# Fitting a nanobody to a DjlA-like domain

The target is a protein from Rhodospirillales annotated as containing a co-chaperone DjlA N-terminal domain. The site in question combines helical surface with neighboring loops and mixes greasy, polar and charged side chains. Every structure and outcome here comes from computer prediction, and none has been tested at the bench.

The target sequence is: MRQELQEIKVHIYEDGSISESELRLLRGLFAGGFGEEEAALLLDLNNVLSGEGLPEAFADLFVEMLAGYVVVDGAIDAARWEWMRSTMLNDNVIDAIELRLLGEIAARAKFVPDSLARYLK

The starting nanobody is: DVQLVESGGGLVQPGGSLRLSCAASGRTFSNYPMGWFRQAPGKEREFVVAIGSDGTTLDAVSLEGRFTISRDNAKNTVYLQINSLRPEDTAVYYCASTRRKSAAALKYGIGKDYWGQGTLVTVSS

Backbone model:
Amino acid sequence: MRQELQEIKVHIYEDGSISESELRLLRGLFAGGFGEEEAALLLDLNNVLSGEGLPEAFADLFVEMLAGYVVVDGAIDAARWEWMRSTMLNDNVIDAIELRLLGEIAARAKFVPDSLARYLK
Amino acid sequence: DVQLVESGGGLVQPGGSLRLSCAASGRTFSNYPMGWFRQAPGKEREFVVAIGSDGTTLDAVSLEGRFTISRDNAKNTVYLQINSLRPEDTAVYYCASTRRKSAAALKYGIGKDYWGQGTLVTVSS
């Protein structure tokens, strides 16, 4: 993981929340590129904080960036979806931010696989 | 909710090994990270090692790999193997759990944790 991403992660965990300045830094880093490391960071932040210390602007960033990572030209990238599903939903506990993300993926995708559809009813 | 009971503490000689057990009861054990902490006399409780629901582990770097966590979900039990015991390892060892999805929550003290009563390990000089 890039040193800048690791440093922000540790600072957030030591504080137990994400500040406006940290959120701004994340947006700046993501503007320079958003790949597997950046996606993994967002998933880990949500898994650790679980709604405590997560501002609404984080939820917006989480949904926007991860939906764009998974859905390319209206098609769900199967490898990215499977990786994200196993990381985010592996214990069948879904929080509100995760549910928003699944809804956004479904809204962008031309075809919604059964592995996603079962969470949306 | 979750109840945690540690066992296996005792008096051991330097250089020895010891295996601690933590039996969990209550709700779902297999879905949550588990970890071990210790508190030496007059010191703050410190993180030792944790294991996620997927079996991934996270340890304190200063312990030089002498502490190994494992879990047996069929028995609702987590273990701490302590090797090459030193006098400074003398402490009360606590089992802990979190409802967070990541073991990092235990290391960084994020959210509510559930604790056992502790088991005393004494390494004789």

Residues are numbered sequentially along each chain, not by an antibody scheme. Mutations are always in the nanobody, whose binding loops are CDR1, CDR2 and CDR3. Each round changes the best design so far and is compared with it.

## The CDR1 edge

What does N31F do in CDR1? The starting nanobody has no reliable placement on the target, so N31 has no known partner. The mutation is expected to help, and it is kept. The nanobody now settles with F31 against the target's D91, perhaps because a broad ring offers more packing surface than a small amide.

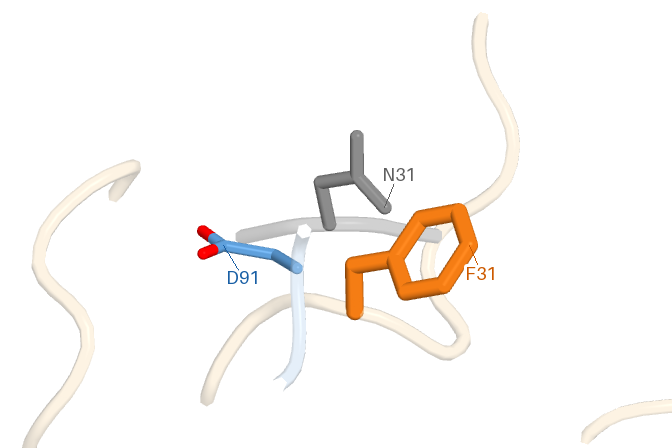
N31F beside the target's D91, with the old side chain in gray, the new one in orange and target residues in blue. Only one of the repeated predictions is pictured each time, with dashes for its possible hydrogen bonds; the text counts only contacts that most of the models share.

## CDR3 along the helices

How do S53N, R100L and S102N fare together? In CDR2, S53 grazes the target's N90. In CDR3, R100 hydrogen-bonds to the backbone of the target's V48 and S50, packs against V48 and E52, and forms a salt bridge with E52, while S102 hydrogen-bonds to the target's D44. The calculation strongly disfavors the trio, and no dependable pose remains. Leucine cannot make arginine's polar contacts, a plausible cause, though three changes share the blame.

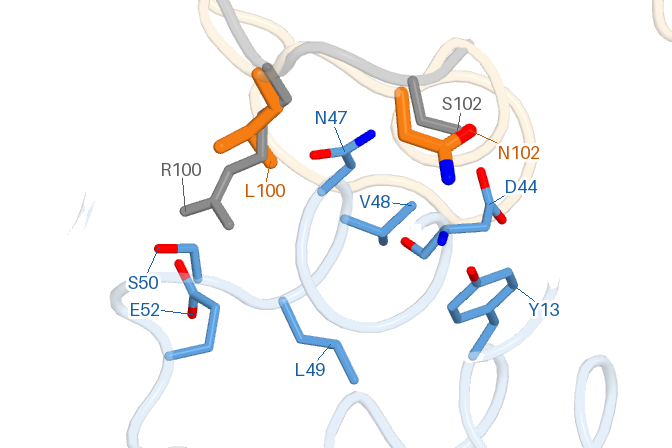
R100L and S102N near the target's D44, V48, S50 and E52.

What about Y108A, where the CDR3 tyrosine lies against the target's Y13 and E14? This is expected to hurt badly. The model can no longer place the nanobody, which suggests that a methyl group leaves too much of this helix uncovered.

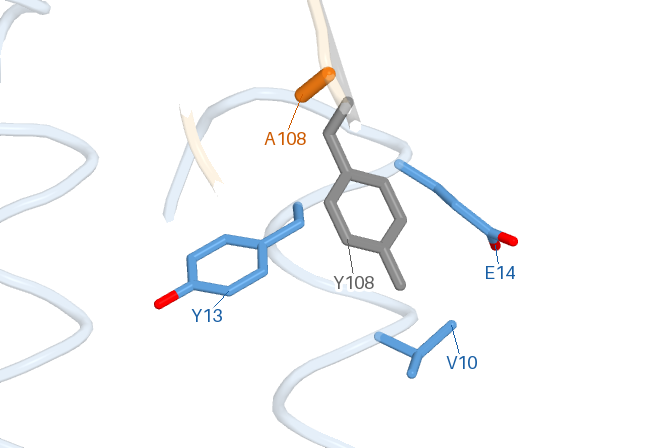
Y108A by the target's V10, Y13 and E14.

The next round combines S53T, R100S and I110M, so what happens? S53 and R100 have the partners just described, and I110 nestles among the target's Y13, V48, L49 and E52. The set is heavily disfavored by the calculation, and the pose becomes uncertain. Serine lacks arginine's reach and charge, and methionine may fit less snugly than branched isoleucine, but their effects cannot be separated.

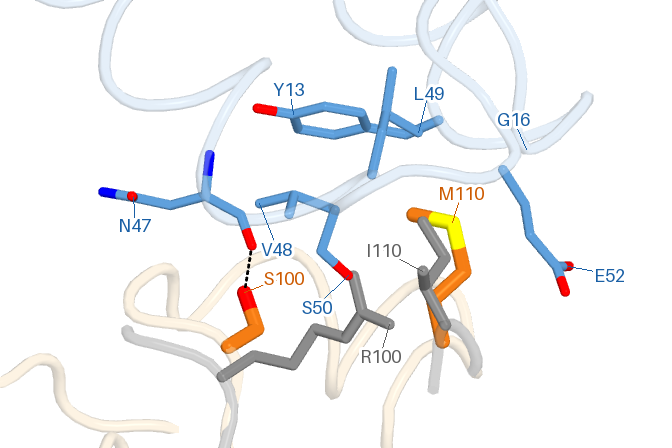
I110M and R100S near the target's Y13, V48, L49 and E52.

What follows from S102F, which replaces the serine bonded to the target's D44? It is expected to hurt, leaving no trustworthy pose. Phenylalanine cannot make that hydrogen bond and may be too bulky here.

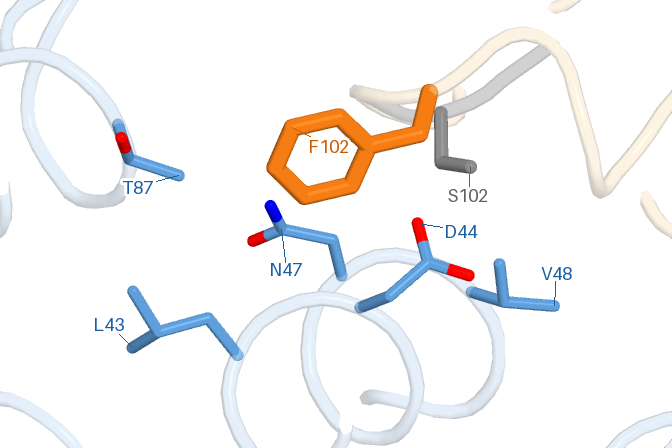
S102F near the target's D44, N47 and V48.

## Around the target's Y13

How does CDR3 take S102D, A103P, A104Y and Y108F? Beforehand, S102 bonds to the target's D44, A103 has no lasting partner, A104 touches the target's Y13, and Y108 covers Y13 and E14. The calculation strongly favors the combination, and all four mutations are carried forward.

D102 forms a salt bridge with the target's K9 and both hydrogen-bonds to and packs against Y13, despite the like charge of D44 nearby. Y104 and F108 keep the earlier packing and add the target's V10, while P103 makes no steady contact. Elsewhere, Y32 gains a hydrogen bond to the target's D91, and R100 and K101 gain bonds to its N47. R100 stops packing on the target's E52, and K101 loses a salt bridge to its E98. Charge pairing and wider aromatic cover probably contribute, but no one mutation can claim the gain.

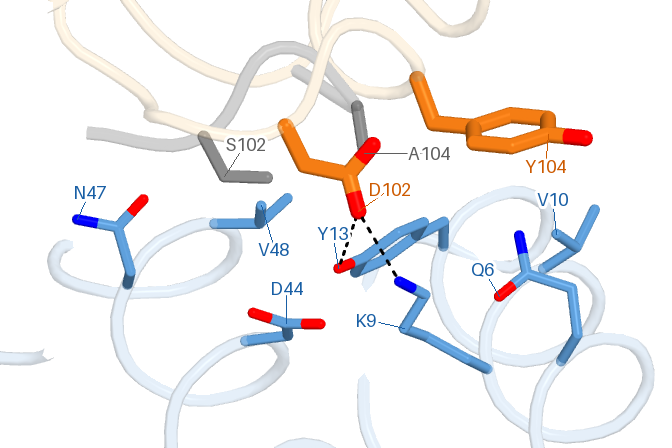
S102D and A104Y among the target's K9, V10, Y13 and D44.

What comes of Y32N, F108L and G111A? Y32 bonds to the target's D91, F108 spans its V10, Y13 and E14, and G111 brushes its E52. Together they are expected to hurt considerably. N32 and A111 have no steady partners, L108 reaches only Y13, and I110 slips off the target's Y13 and V48. R100 shifts its packing from the target's V48 to N47, and D102 picks up V48. The smaller side chains at 32 and 108 seem unable to span the same surface.

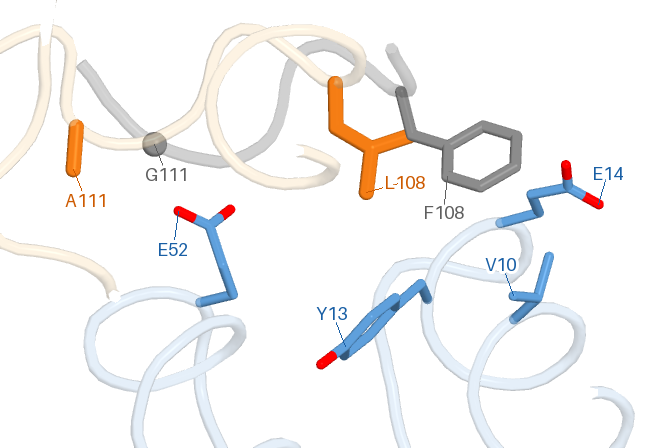
F108L and G111A with the target's V10, Y13, E14 and E52.

## The target's loops

At this stage F31 only skims the target's N90, so what does F31D do? The calculation disfavors it. D31 finds no stable partner, and K101 loses its hydrogen bond to the target's M88 backbone and its salt bridge with D91. An added negative charge may sit poorly near that acidic residue.

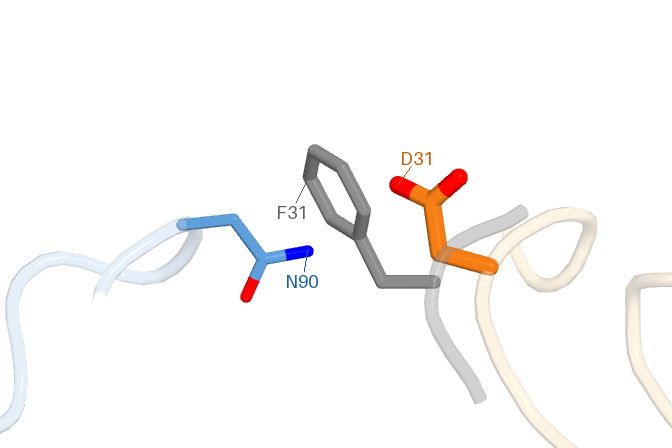
F31D near the target's N90.

And R100L by itself? The arginine now bonds to the backbone of the target's N47, V48 and S50, packs on V48 and pairs with E52. The swap is expected to hurt greatly, and the nanobody loses its defined placement. This isolates the importance of R100, whose charged tip likely ties several backbone oxygens and an acid together as no hydrocarbon can.

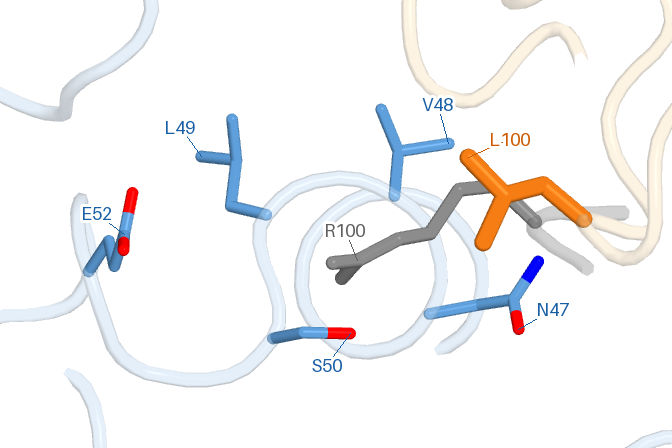
R100L beside the target's N47, V48, S50 and E52.

What of R100F, K101L, F108K and G111N? R100, F108 and G111 start with the contacts above. K101 packs on the target's N47 and bonds to it through its own backbone, hydrogen-bonds to the M88 backbone and N90, and forms a salt bridge with D91. The group is sharply disfavored by the calculation, with no credible pose. It removes two positive charges facing acids and puts one on a largely greasy patch, and any of these could matter.

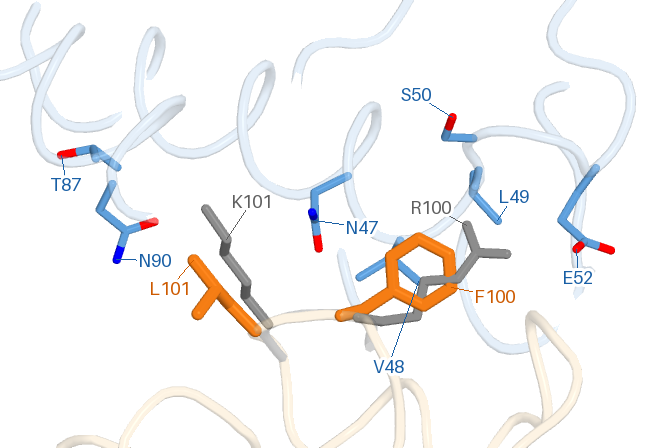
K101L and R100F near the target's N47, E52 and N90.

## The center and its surroundings

T56 in CDR2 and K107 and G109 in CDR3 have no steady target contact, so how do T56S, K107Y and G109N fare? They are expected to help, and all three stay. The new residues make no steady contact either, but F31 now packs on the target's N90, and Y32 on its D91. The effect may come through loop shape, though the contacts do not reveal a cause.

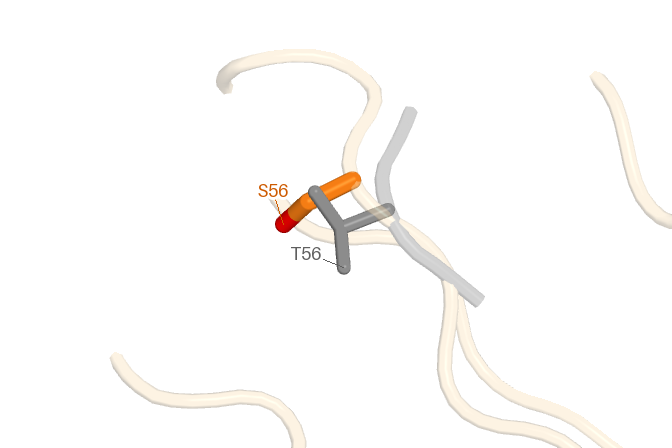
T56S, with no target residue close enough to be drawn.

What happens with R100Y, K101Y and D102L, whose original residues pair with the target's E52, D91 and K9, respectively? The calculation weighs heavily against them and finds no firm pose. All three salt bridges become impossible, and packing presumably cannot make up for them.

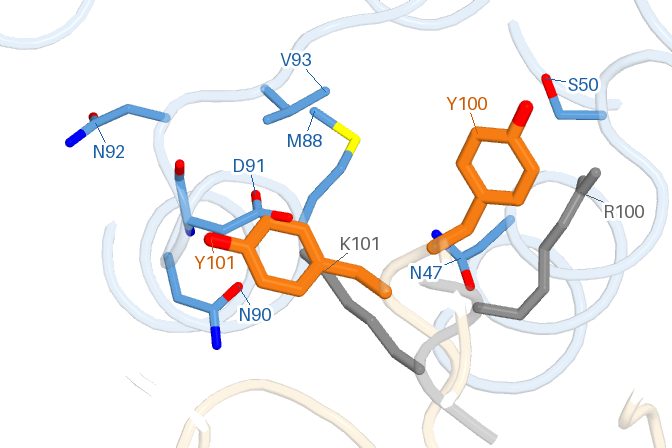
K101Y and R100Y near the target's N47, S50, N90 and D91.

How about D102Q, Y104I, I110Y and G111N? D102 engages the target's K9 and Y13, Y104 covers its V10 and Y13, I110 sits among its Y13, V48, L49 and E52, and G111 lightly meets its E52. This mix is expected to hurt severely, and the placement becomes unreliable. Lost charge, lost aromatic surface and crowding are all possible reasons.

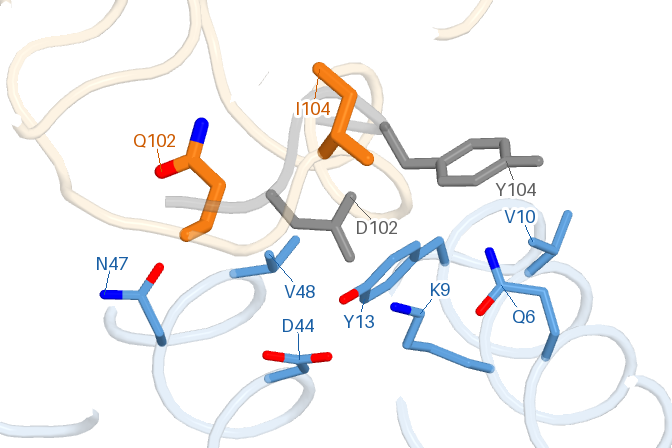
D102Q and Y104I near the target's K9, V10 and Y13.

What does D113G do, given that this CDR3 aspartate has no lasting target partner? It is strongly disfavored by the calculation. Glycine has no partner either, yet F31 moves from the target's N90 and D91 to V93, Y32 loses its hydrogen bond to D91, and R100 adds contacts with the target's L49 and S50. D113 may support the loop's shape, which flexible glycine could loosen.

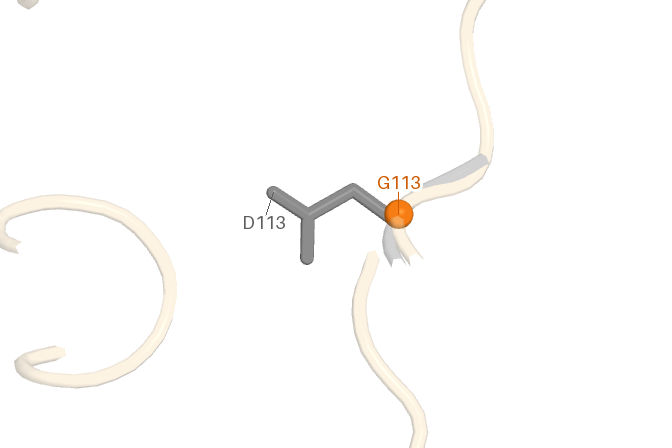
D113G, with no target residue close enough to be drawn.

## The aromatic flanks and position 102

How do F31L, Y32F, D102M and F108N turn out? F31 rests on the target's N90 and D91, Y32 bonds to and packs on D91, D102 holds the target's K9 and Y13, and F108 covers its V10, Y13 and E14. They are expected to do substantial harm, and no clear pose emerges. Both flanks change at once, so the cause cannot be pinned down.

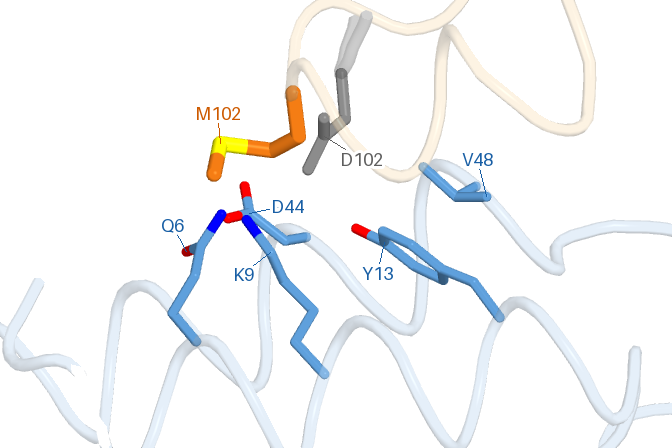
D102M near the target's K9, Y13 and D44.

What if rings replace rings, with Y32F, Y104W and F108Y? Y32 holds the target's D91, while Y104 and F108 both reach its V10 and Y13, and F108 also E14. The calculation disfavors this set. W104 and Y108 keep Y13 but miss V10. F32, lacking the hydroxyl, lies against the target's V93, as does F31 after leaving D91. R100 and K101 lose their hydrogen bonds to the target's N47, although R100 gains L49 and S50. Even similar rings appear to shift the fit.

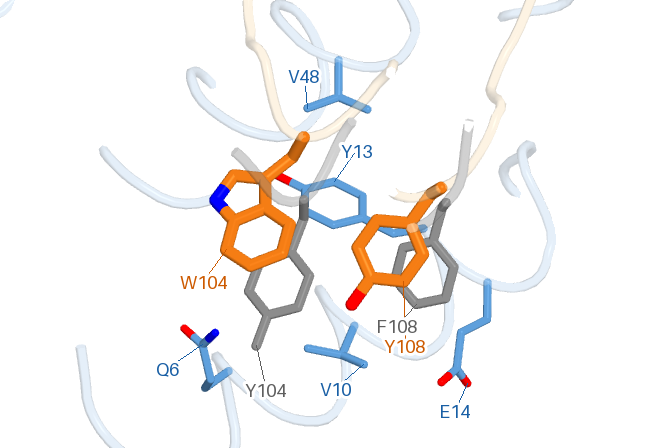
F108Y and Y104W by the target's V10, Y13 and E14.

What does D102N do to the residue that pairs with the target's K9, holds Y13 and sits near D44? It is expected to hurt a great deal, and the pose is no longer dependable. Asparagine is nearly the same size but neutral, so attraction to K9 likely outweighs repulsion from D44. Serine supports a pose in an earlier design, so the charge need not be essential in every setting.

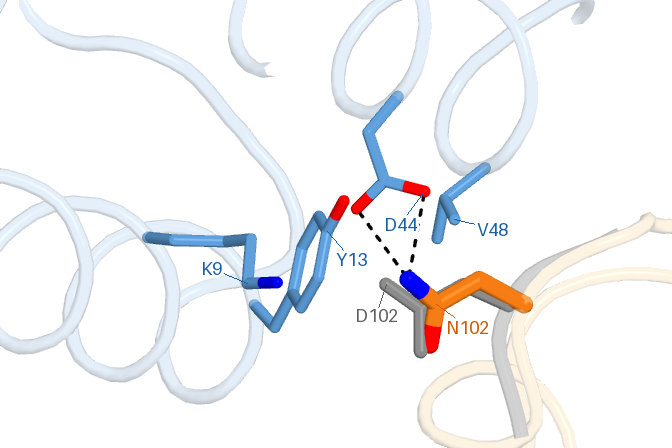
D102N among the target's K9, Y13, D44 and V48.

## The whole interface

The best design overall carries N31F, T56S, S102D, A103P, A104Y, K107Y, Y108F and G109N. The calculation favors it far above the start and models its interface with confidence.

Its sequence is: DVQLVESGGGLVQPGGSLRLSCAASGRTFSFYPMGWFRQAPGKEREFVVAIGSDGSTLDAVSLEGRFTISRDNAKNTVYLQINSLRPEDTAVYYCASTRRKDPYALYFNIGKDYWGQGTLVTVSS

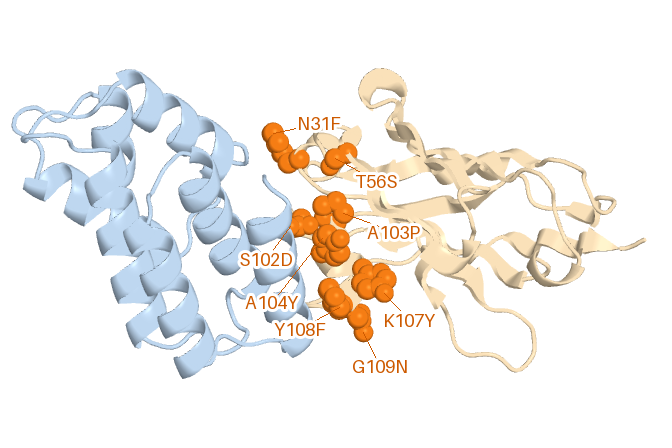
The final complex, with the target in pale blue, the nanobody in pale orange and side chains that differ from the start as orange spheres.

The predictions favor a charged center in CDR3: arginine at 100 for the target's E52 and nearby backbone, lysine at 101 for its N47, N90 and D91, and aspartate at 102 for its K9 and Y13. Single mutations support the choices at 100 and 102, while 101 is only changed in groups.

Around that center, they favor Y104 and F108 over the target's V10 and Y13, I110 against its V48 and L49, and F31 and Y32 at its D91 loop. They argue against neutralizing the center, shrinking the ring at 108, placing an acid at 31, or swapping D113 for glycine just because it makes no steady contact with the target.